# Mutating a helical minibinder against a bacterial NUDIX protein

The target is a bacterial protein of the NUDIX family, predicted to be an NTP pyrophosphohydrolase. Its binding site combines exposed aromatic loops with strands and helices rich in charged side chains. All structures and binding changes described here came from a computational model, and none was measured.

Target sequence: MKNSAGLLIYRNIDNRIEVFLVHPGGPFWKNKDAASWSIPKGEFEEGEDPLEAAKREFSEETNLEVPEGKLVALEPVKQPSRKIVHVWYLKGNLDDSLIRSNMFELEWPPKSGKMQEFPEVDKANWYSLGEAKYKIHKGQIAIIEQLEKALGLQPIMPLSEAENTRQGSLF

Starting binder, 73 residues: QSSGETSAEALRDLRYAIEYGEKYREERDEFSILEEAAYSLIEDLEEMLEAGDVDVDPEEIREAIRKAKRVFQ

Backbone model:
Amino acid sequence: MKNSAGLLIYRNIDNRIEVFLVHPGGPFWKNKDAASWSIPKGEFEEGEDPLEAAKREFSEETNLEVPEGKLVALEPVKQPSRKIVHVWYLKGNLDDSLIRSNMFELEWPPKSGKMQEFPEVDKANWYSLGEAKYKIHKGQIAIIEQLEKALGLQPIMPLSEAENTRQGSLF
Amino acid sequence: QSSGETSAEALRDLRYAIEYGEKYREERDEFSILEEAAYSLIEDLEEMLEAGDVDVDPEEIREAIRKAKRVFQ
């Protein structure tokens, strides 16, 4: 069984709850936006403290500092790959324009003999809860729902890009 | 509008992810990245199969999905 750990960071800006999500880099994700974003997370081995792994993966994927604050564990989420994702949430603020991700290498284009580097994370953004449910991997929507419950909020429907740009006042 | 991935394109990409998963199996970070991509492609292909929205032989899709699950298990 594989385990991942990650952080769900939220903020309250002008009475709107937003969450910090990252988009995976590399050629398989270049043209994907909906249902493709994630909390910052990564795999860890047995014997590593899951919270420390979540902090390590956050730093590796973003090169940002974890905000000061109370870290609260959520119930782990099982992914379609049978991977278990352990999540802590905290309130904080980050400048998503300052991310700098670790790189990985692949031979690309396929069978070209050319090794290229790609960032593990190619962008980050803050999303309202509704937009986050539209952007995030479907297997991670439960993570957003757990945050809503922890904050005493009513469940928010996913918002498409078109619906979000109509300036709906949902939070 | 019709910016969605076709089943032929998704199948091609899944086959690449499988091949790279086998090549990079000893590289934890790369393997994990490829696994995430493969399962996203599997979800897309399963939805296309269920909807009947496929432009390739459905059995080729099912075979690729089975292989991906073996490689990334």
């Amino acid at each position: 069984m594989k385990n991942s750990a990650g952080l769900l960071i939220y903020r309250n800006i002008d009475n709107r709850i937003e969450v910090f999500l990252v988009h995976p880099g590399g050629p398989f994700w270049k043209n994907k936006d909906a249902a493709s974003w994630s909390i910052p997370k990564g795999e860890f081995e047995e014997g590593e403290d899951p919270l420390e792994a979540a902090k390590r993966e956050f730093s590796e994927e973003t090169n940002l500092e974890v905000p000061e604050g109370k870290l609260v564990a959520l119930e782990p989420v099982k992914q379609p790959s049978r991977k278990i994702v352990h999540v802590w949430y905290l309130k904080g603020n980050l400048d998503d324009s300052l991310i700098r991700s670790n790189m990985f290498e692949l031979e690309w284009p396929p069978k070209s003999g050319k090794m290229q580097e790609f960032p593990e994370v190619d962008k980050a953004n803050w999303y309202s809860l509704g937009e986050a449910k539209y952007k995030i991997h479907k297997g991670q929507i439960a993570i957003i729902e757990q945050l809503e419950k922890a904050l005493g909020l009513q469940p928010i429907m996913p918002l498409s890009e078109a619906e979000n740009t109509r300036q709906g006042s949902l939070f | 509008q019709s910016s969605g991935e076709t089943s032929a394109e998704a199948l091609r990409d899944l086959r690449y992810a499988i091949e790279y998963g086998e090549k990079y199996r000893e590289e934890r970070d790369e393997f994990s990245i490829l696994e995430e991509a493969a399962y996203s492609l599997i979800e897309d292909l399963e939805e296309m199969l269920e909807a009947g929205d496929v432009d390739v032989d459905p059995e080729e899709i099912r075979e690729a999905i089975r292989k991906a699950k073996r490689v990334f298990q």

In the starting model, the binder's first helix lay against target F28 and the stretch from L106 to P110. Its second helix covered target W29 and F104 and made salt bridges to surrounding lysines. Each new design was built on the best so far, the working design, and compared with it.

## Y16F, E30D and Q73F

Against the starting sequence, Y16F, E30D and Q73F together were predicted to make a poorer binder. In the first helix, F16 kept the tyrosine's contacts with target F28 and P110 and added W108, while the terminal F73 settled against target S81. In the second helix, however, the shorter D30 only grazed target F104, where glutamate had packed. Binder Y24 also lost its contact with target L106 and its hydrogen bond to the E107 backbone. These losses may have outweighed the gains, though no single mutation could be blamed. All three were dropped.

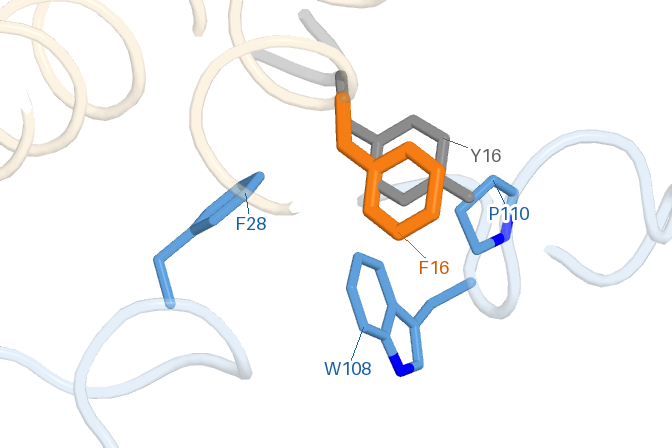
Y16F beside target F28, W108 and P110, with the old side chain in gray, the new one in orange and target residues in blue. The close-ups each come from a single predicted structure, whose polar contacts are dashed; the text follows the consensus of the predictions, so the two can differ.

## Y16K

According to the prediction, the Y16K variant bound about as well as the working design. Lysine still lay against target F28, presumably through its aliphatic stem, but gave up P110, while binder E30 gained a contact with target L106. An aromatic ring seemed dispensable at position 16. With nothing gained overall, the tyrosine stayed.

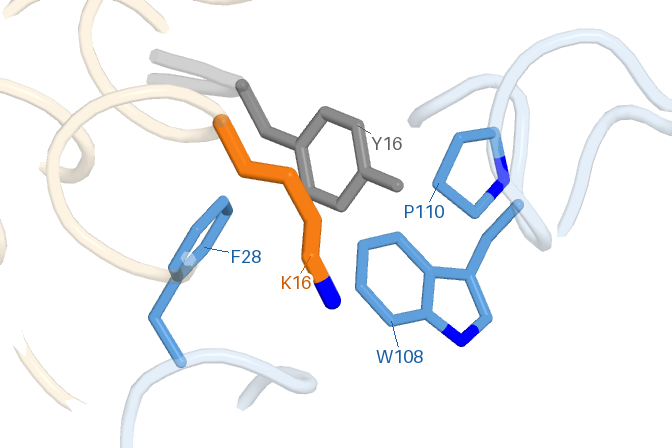
Y16K with target F28, W108 and P110.

## A17L

The A17L variant's predicted affinity was higher than that of the working design. Both alanine and leucine contacted target F28 from the first helix, but leucine has more nonpolar surface to lay against an exposed ring. Better coverage of F28 probably explained the gain, even though binder L34 lost its own contact with that residue. A17L was carried forward.

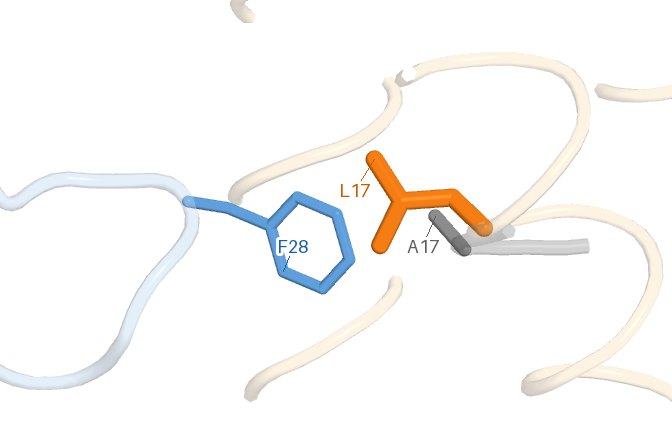
A17L next to target F28.

## Y20V

Y20V was predicted to weaken binding relative to the working design. From the first helix, Y20 had reached target F28, L106 and W108 and hydrogen-bonded to the backbone of E107. Valine, short and without a polar group, held none of these contacts. The position appeared to need the reach of tyrosine, and perhaps its hydroxyl too, so Y20 was retained.

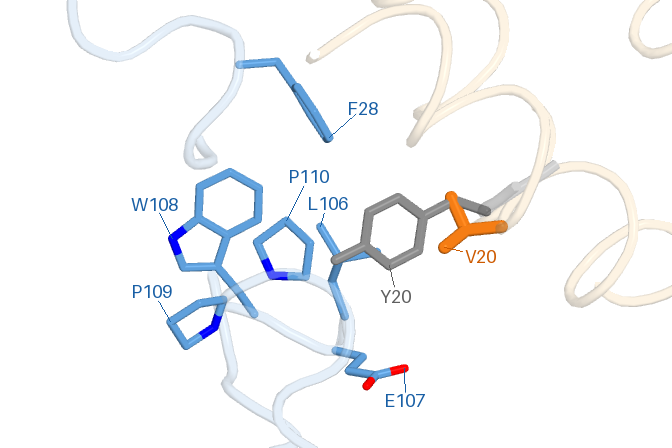
Y20V among target F28, L106, E107, W108, P109 and P110.

## E30K

The model had the E30K variant binding better than the working design. Glutamate at this second-helix position had merely brushed target E105, whereas lysine hydrogen-bonded to its backbone. A lysine can donate to a backbone carbonyl, which a charged glutamate cannot, and removing an acid beside E105 may also have helped. E30K joined A17L in the working design.

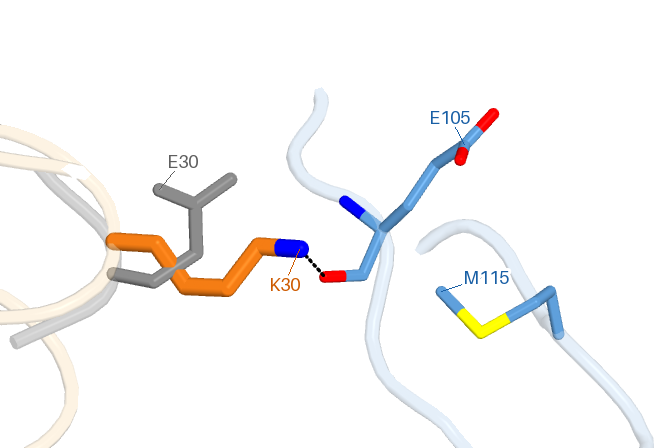
E30K with target E105 and M115.

## Y24H, I33S and Y39S

With Y24H, I33S and Y39S, the computed affinity fell far below that of the working design. H24 lost the tyrosine's light contacts with target L106, E107 and M115. S33 still touched target F104 and made hydrogen bonds involving G25 and W29, but left E120. S39 only skimmed target S81, where tyrosine had rested on both P80 and S81.

The binder also shifted on the target. Its Y20 left F28 and traded the E107 backbone hydrogen bond for one to E105, its F31 moved onto F104 and E120, and its E19 lost a salt bridge to K111. Shrinking several side chains at once probably removed the shape that held the helices in register. Their individual shares were unresolved, and none was kept.

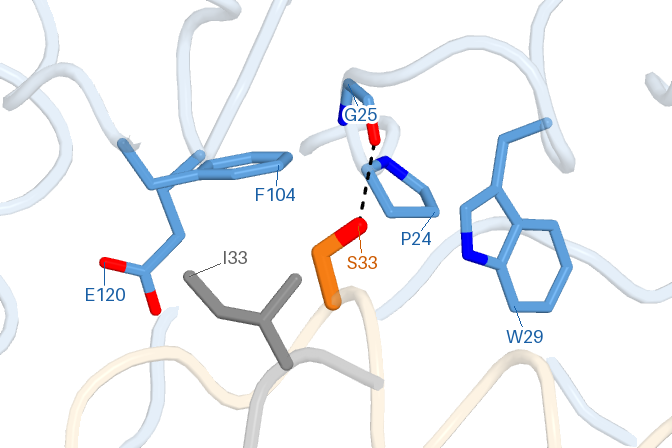
I33S with target P24, G25, W29, F104 and E120.

## S2P

S2P left predicted binding essentially unchanged from the working design. Serine, in the binder's N-terminal loop, had no lasting contact with the target, and proline made only a glancing one with target A34. That was apparently too peripheral to matter, and the mutation was not adopted.

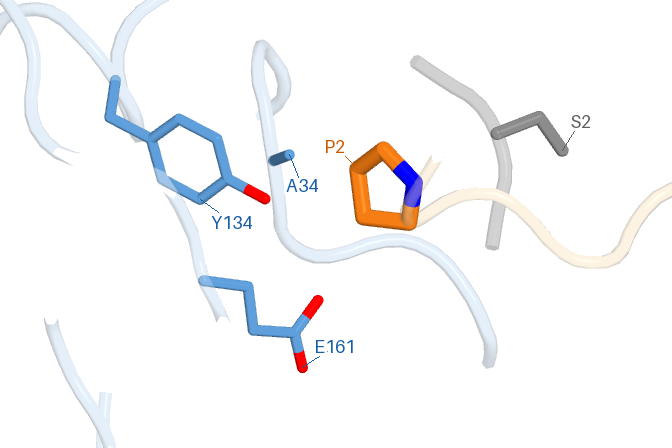
S2P, with the old binder laid onto the new pose and target A34, Y134 and E161 drawn.

## E60D

According to the prediction, the E60D variant bound much like the working design. Binder position 60 lay in the third helix, and neither acid engaged the target. Shortening the side chain while keeping its charge gave the interface little to respond to, and glutamate stayed.

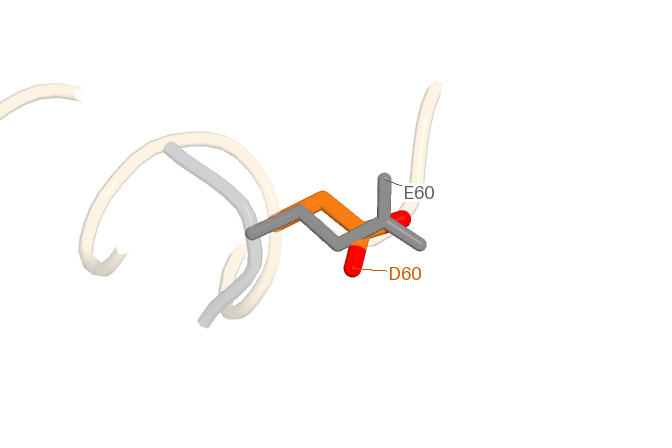
E60D, with no target residue close enough to be drawn.

## F31M

The F31M variant's modelled affinity was about the same as the working design's. Although it belonged to the second helix, F31 only brushed target K2, and methionine made no persistent contact. The ring seemed to contribute little in this pose, but replacing it brought no advantage, so it remained.

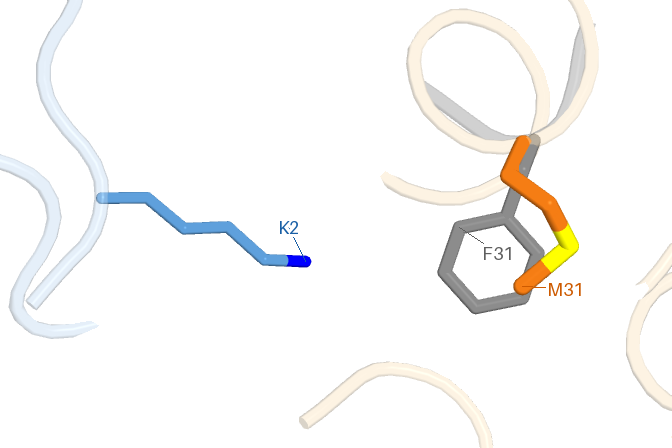
F31M near target K2.

## D13I

Against the working design, D13I was predicted to give a poorer binder. Isoleucine contacted target F28 from the first helix, as aspartate had, and binder L34 regained its contact with the ring. Binder E19, however, lost its salt bridge to target K111. That loss may have contributed, although the contacts did not fully explain the result. Extra hydrophobicity near F28 was no guarantee of improvement, and D13 was kept.

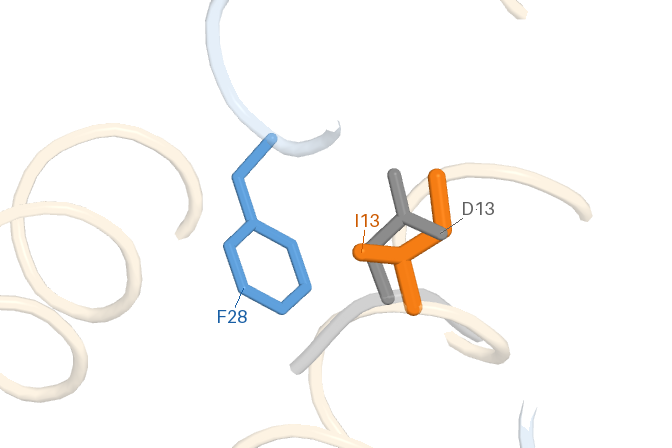
D13I beside target F28.

## S2P, A10L and D29R

The variant combining S2P, A10L and D29R was computed to bind about as well as the working design. Neither P2 nor L10, in the first helix, engaged the target. In the second helix, R29 replaced an aspartate that had no stable contact and formed salt bridges to target E57, E60 and E120, also packing against E120. It came close to target R56 as well, and that repulsion, or a cost from the other mutations, may have offset the new pairings. The set was not carried forward.

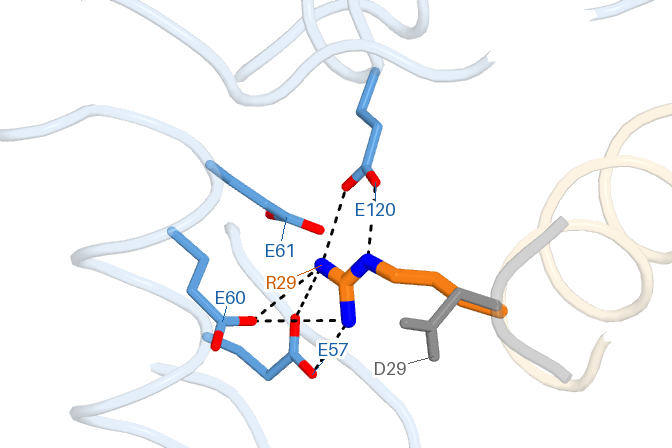
D29R with target E57, E60, E61 and E120.

## E35N, E47W and Q73K

Predicted affinity for the E35N, E47W and Q73K variant was lower than for the working design. In the second helix, E35 had paired with target K2 and E47 with target K138. N35 only grazed target S81 and K83, and W47 found no partner. The terminal K73 lay at the fringe of target K2 and R82, both positive like itself. The lost salt bridges were the likeliest cause, despite relief of the like-charge approach between binder E35 and target E43, but no mutation was tested alone. All were discarded.

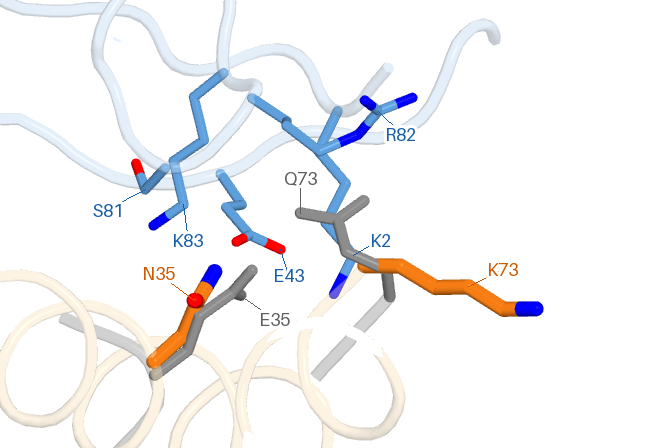
E35N and Q73K with target K2, E43, S81, R82 and K83.

## Y16D, D29R and L41N

Together, Y16D, D29R and L41N were predicted to make a better binder than the working design. D16 preserved the tyrosine's contacts with target F28 and P110, and N41, in the second helix, touched target K32 as lightly as leucine had. R29 again bridged to target E57, E60 and E120, close to R56.

Arginine suited that acidic pocket, but it had made the same contacts in the previous D29R design without a net gain. The improvement could therefore not be assigned to it alone, and the contacts did not reveal what D16 or N41 added. All three entered the working design.

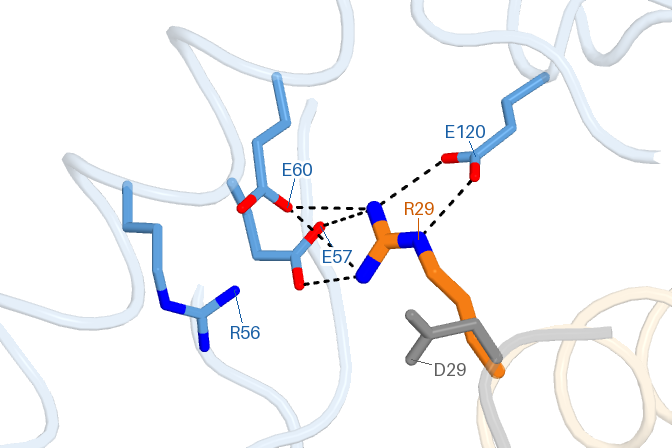
D29R with target R56, E57, E60 and E120.

## Q73N

In the prediction, the Q73N variant bound no differently from the working design, or nearly so. The C-terminal glutamine had skimmed target K2 and R82, and asparagine skimmed S81 and R82. Exchanging similar amides at a loosely engaged chain end seemed to matter little, and Q73 stayed.

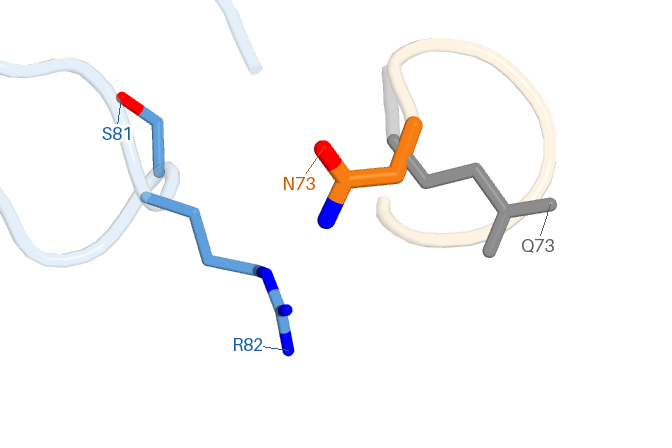
Q73N near target S81 and R82.

## I33A

The I33A variant's expected affinity was lower than that of the working design. From the second helix, isoleucine had nestled against target F104 and E120. Alanine reached neither, and binder R29 also stopped packing against E120. This suggested that bulk at position 33 both covered F104 and supported the arginine, consistent with the poor showing of the design containing I33S. Isoleucine was retained.

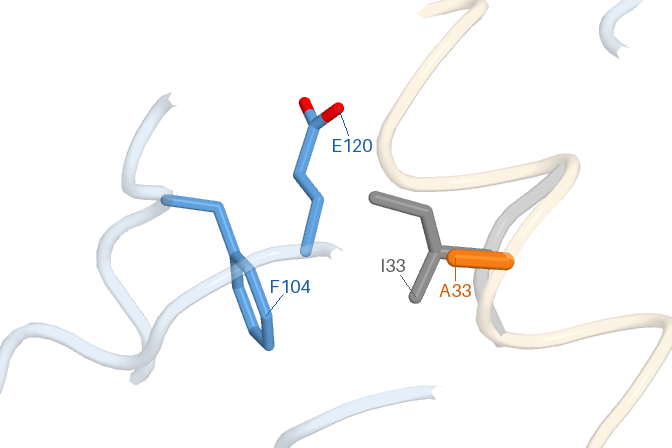
I33A with target F104 and E120.

## The final design

The best design carried Y16D, A17L, D29R, E30K and L41N. It was predicted to bind far better than the starting sequence, with a confidently modelled interface.

Final sequence: QSSGETSAEALRDLRDLIEYGEKYREERRKFSILEEAAYSNIEDLEEMLEAGDVDVDPEEIREAIRKAKRVFQ

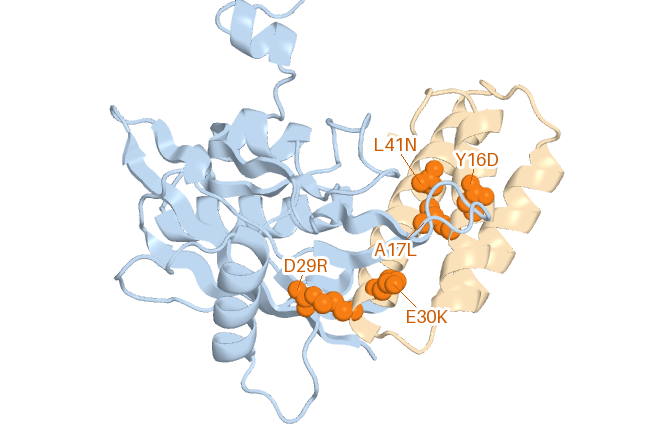
The final complex, with the target in pale blue, the binder in pale orange and side chains that differ from the start as orange spheres.

## What this target wants from a binder

The predictions favored good coverage of the target's exposed aromatics: leucine at binder position 17 against F28, tyrosine at 20 spanning F28, L106 and W108 while bonding to the E107 backbone, and isoleucine at 33 against F104. Tyrosines at binder positions 24 and 39 also looked worth keeping, on evidence from combined mutations.

Around that core, the model favored lysine at binder position 30, which bonded to the target's E105 backbone. Less certainly, it favored arginine at 29 facing target E57, E60 and E120, and acids at 35 and 47 facing target K2 and K138.

The changes to avoid, by these predictions, were shrinking binder Y20 or I33, stripping those acids, and replacing D13 with isoleucine. Binder position 16 did not require a ring, and the single mutations tried at 2, 31, 60 and 73 made little difference.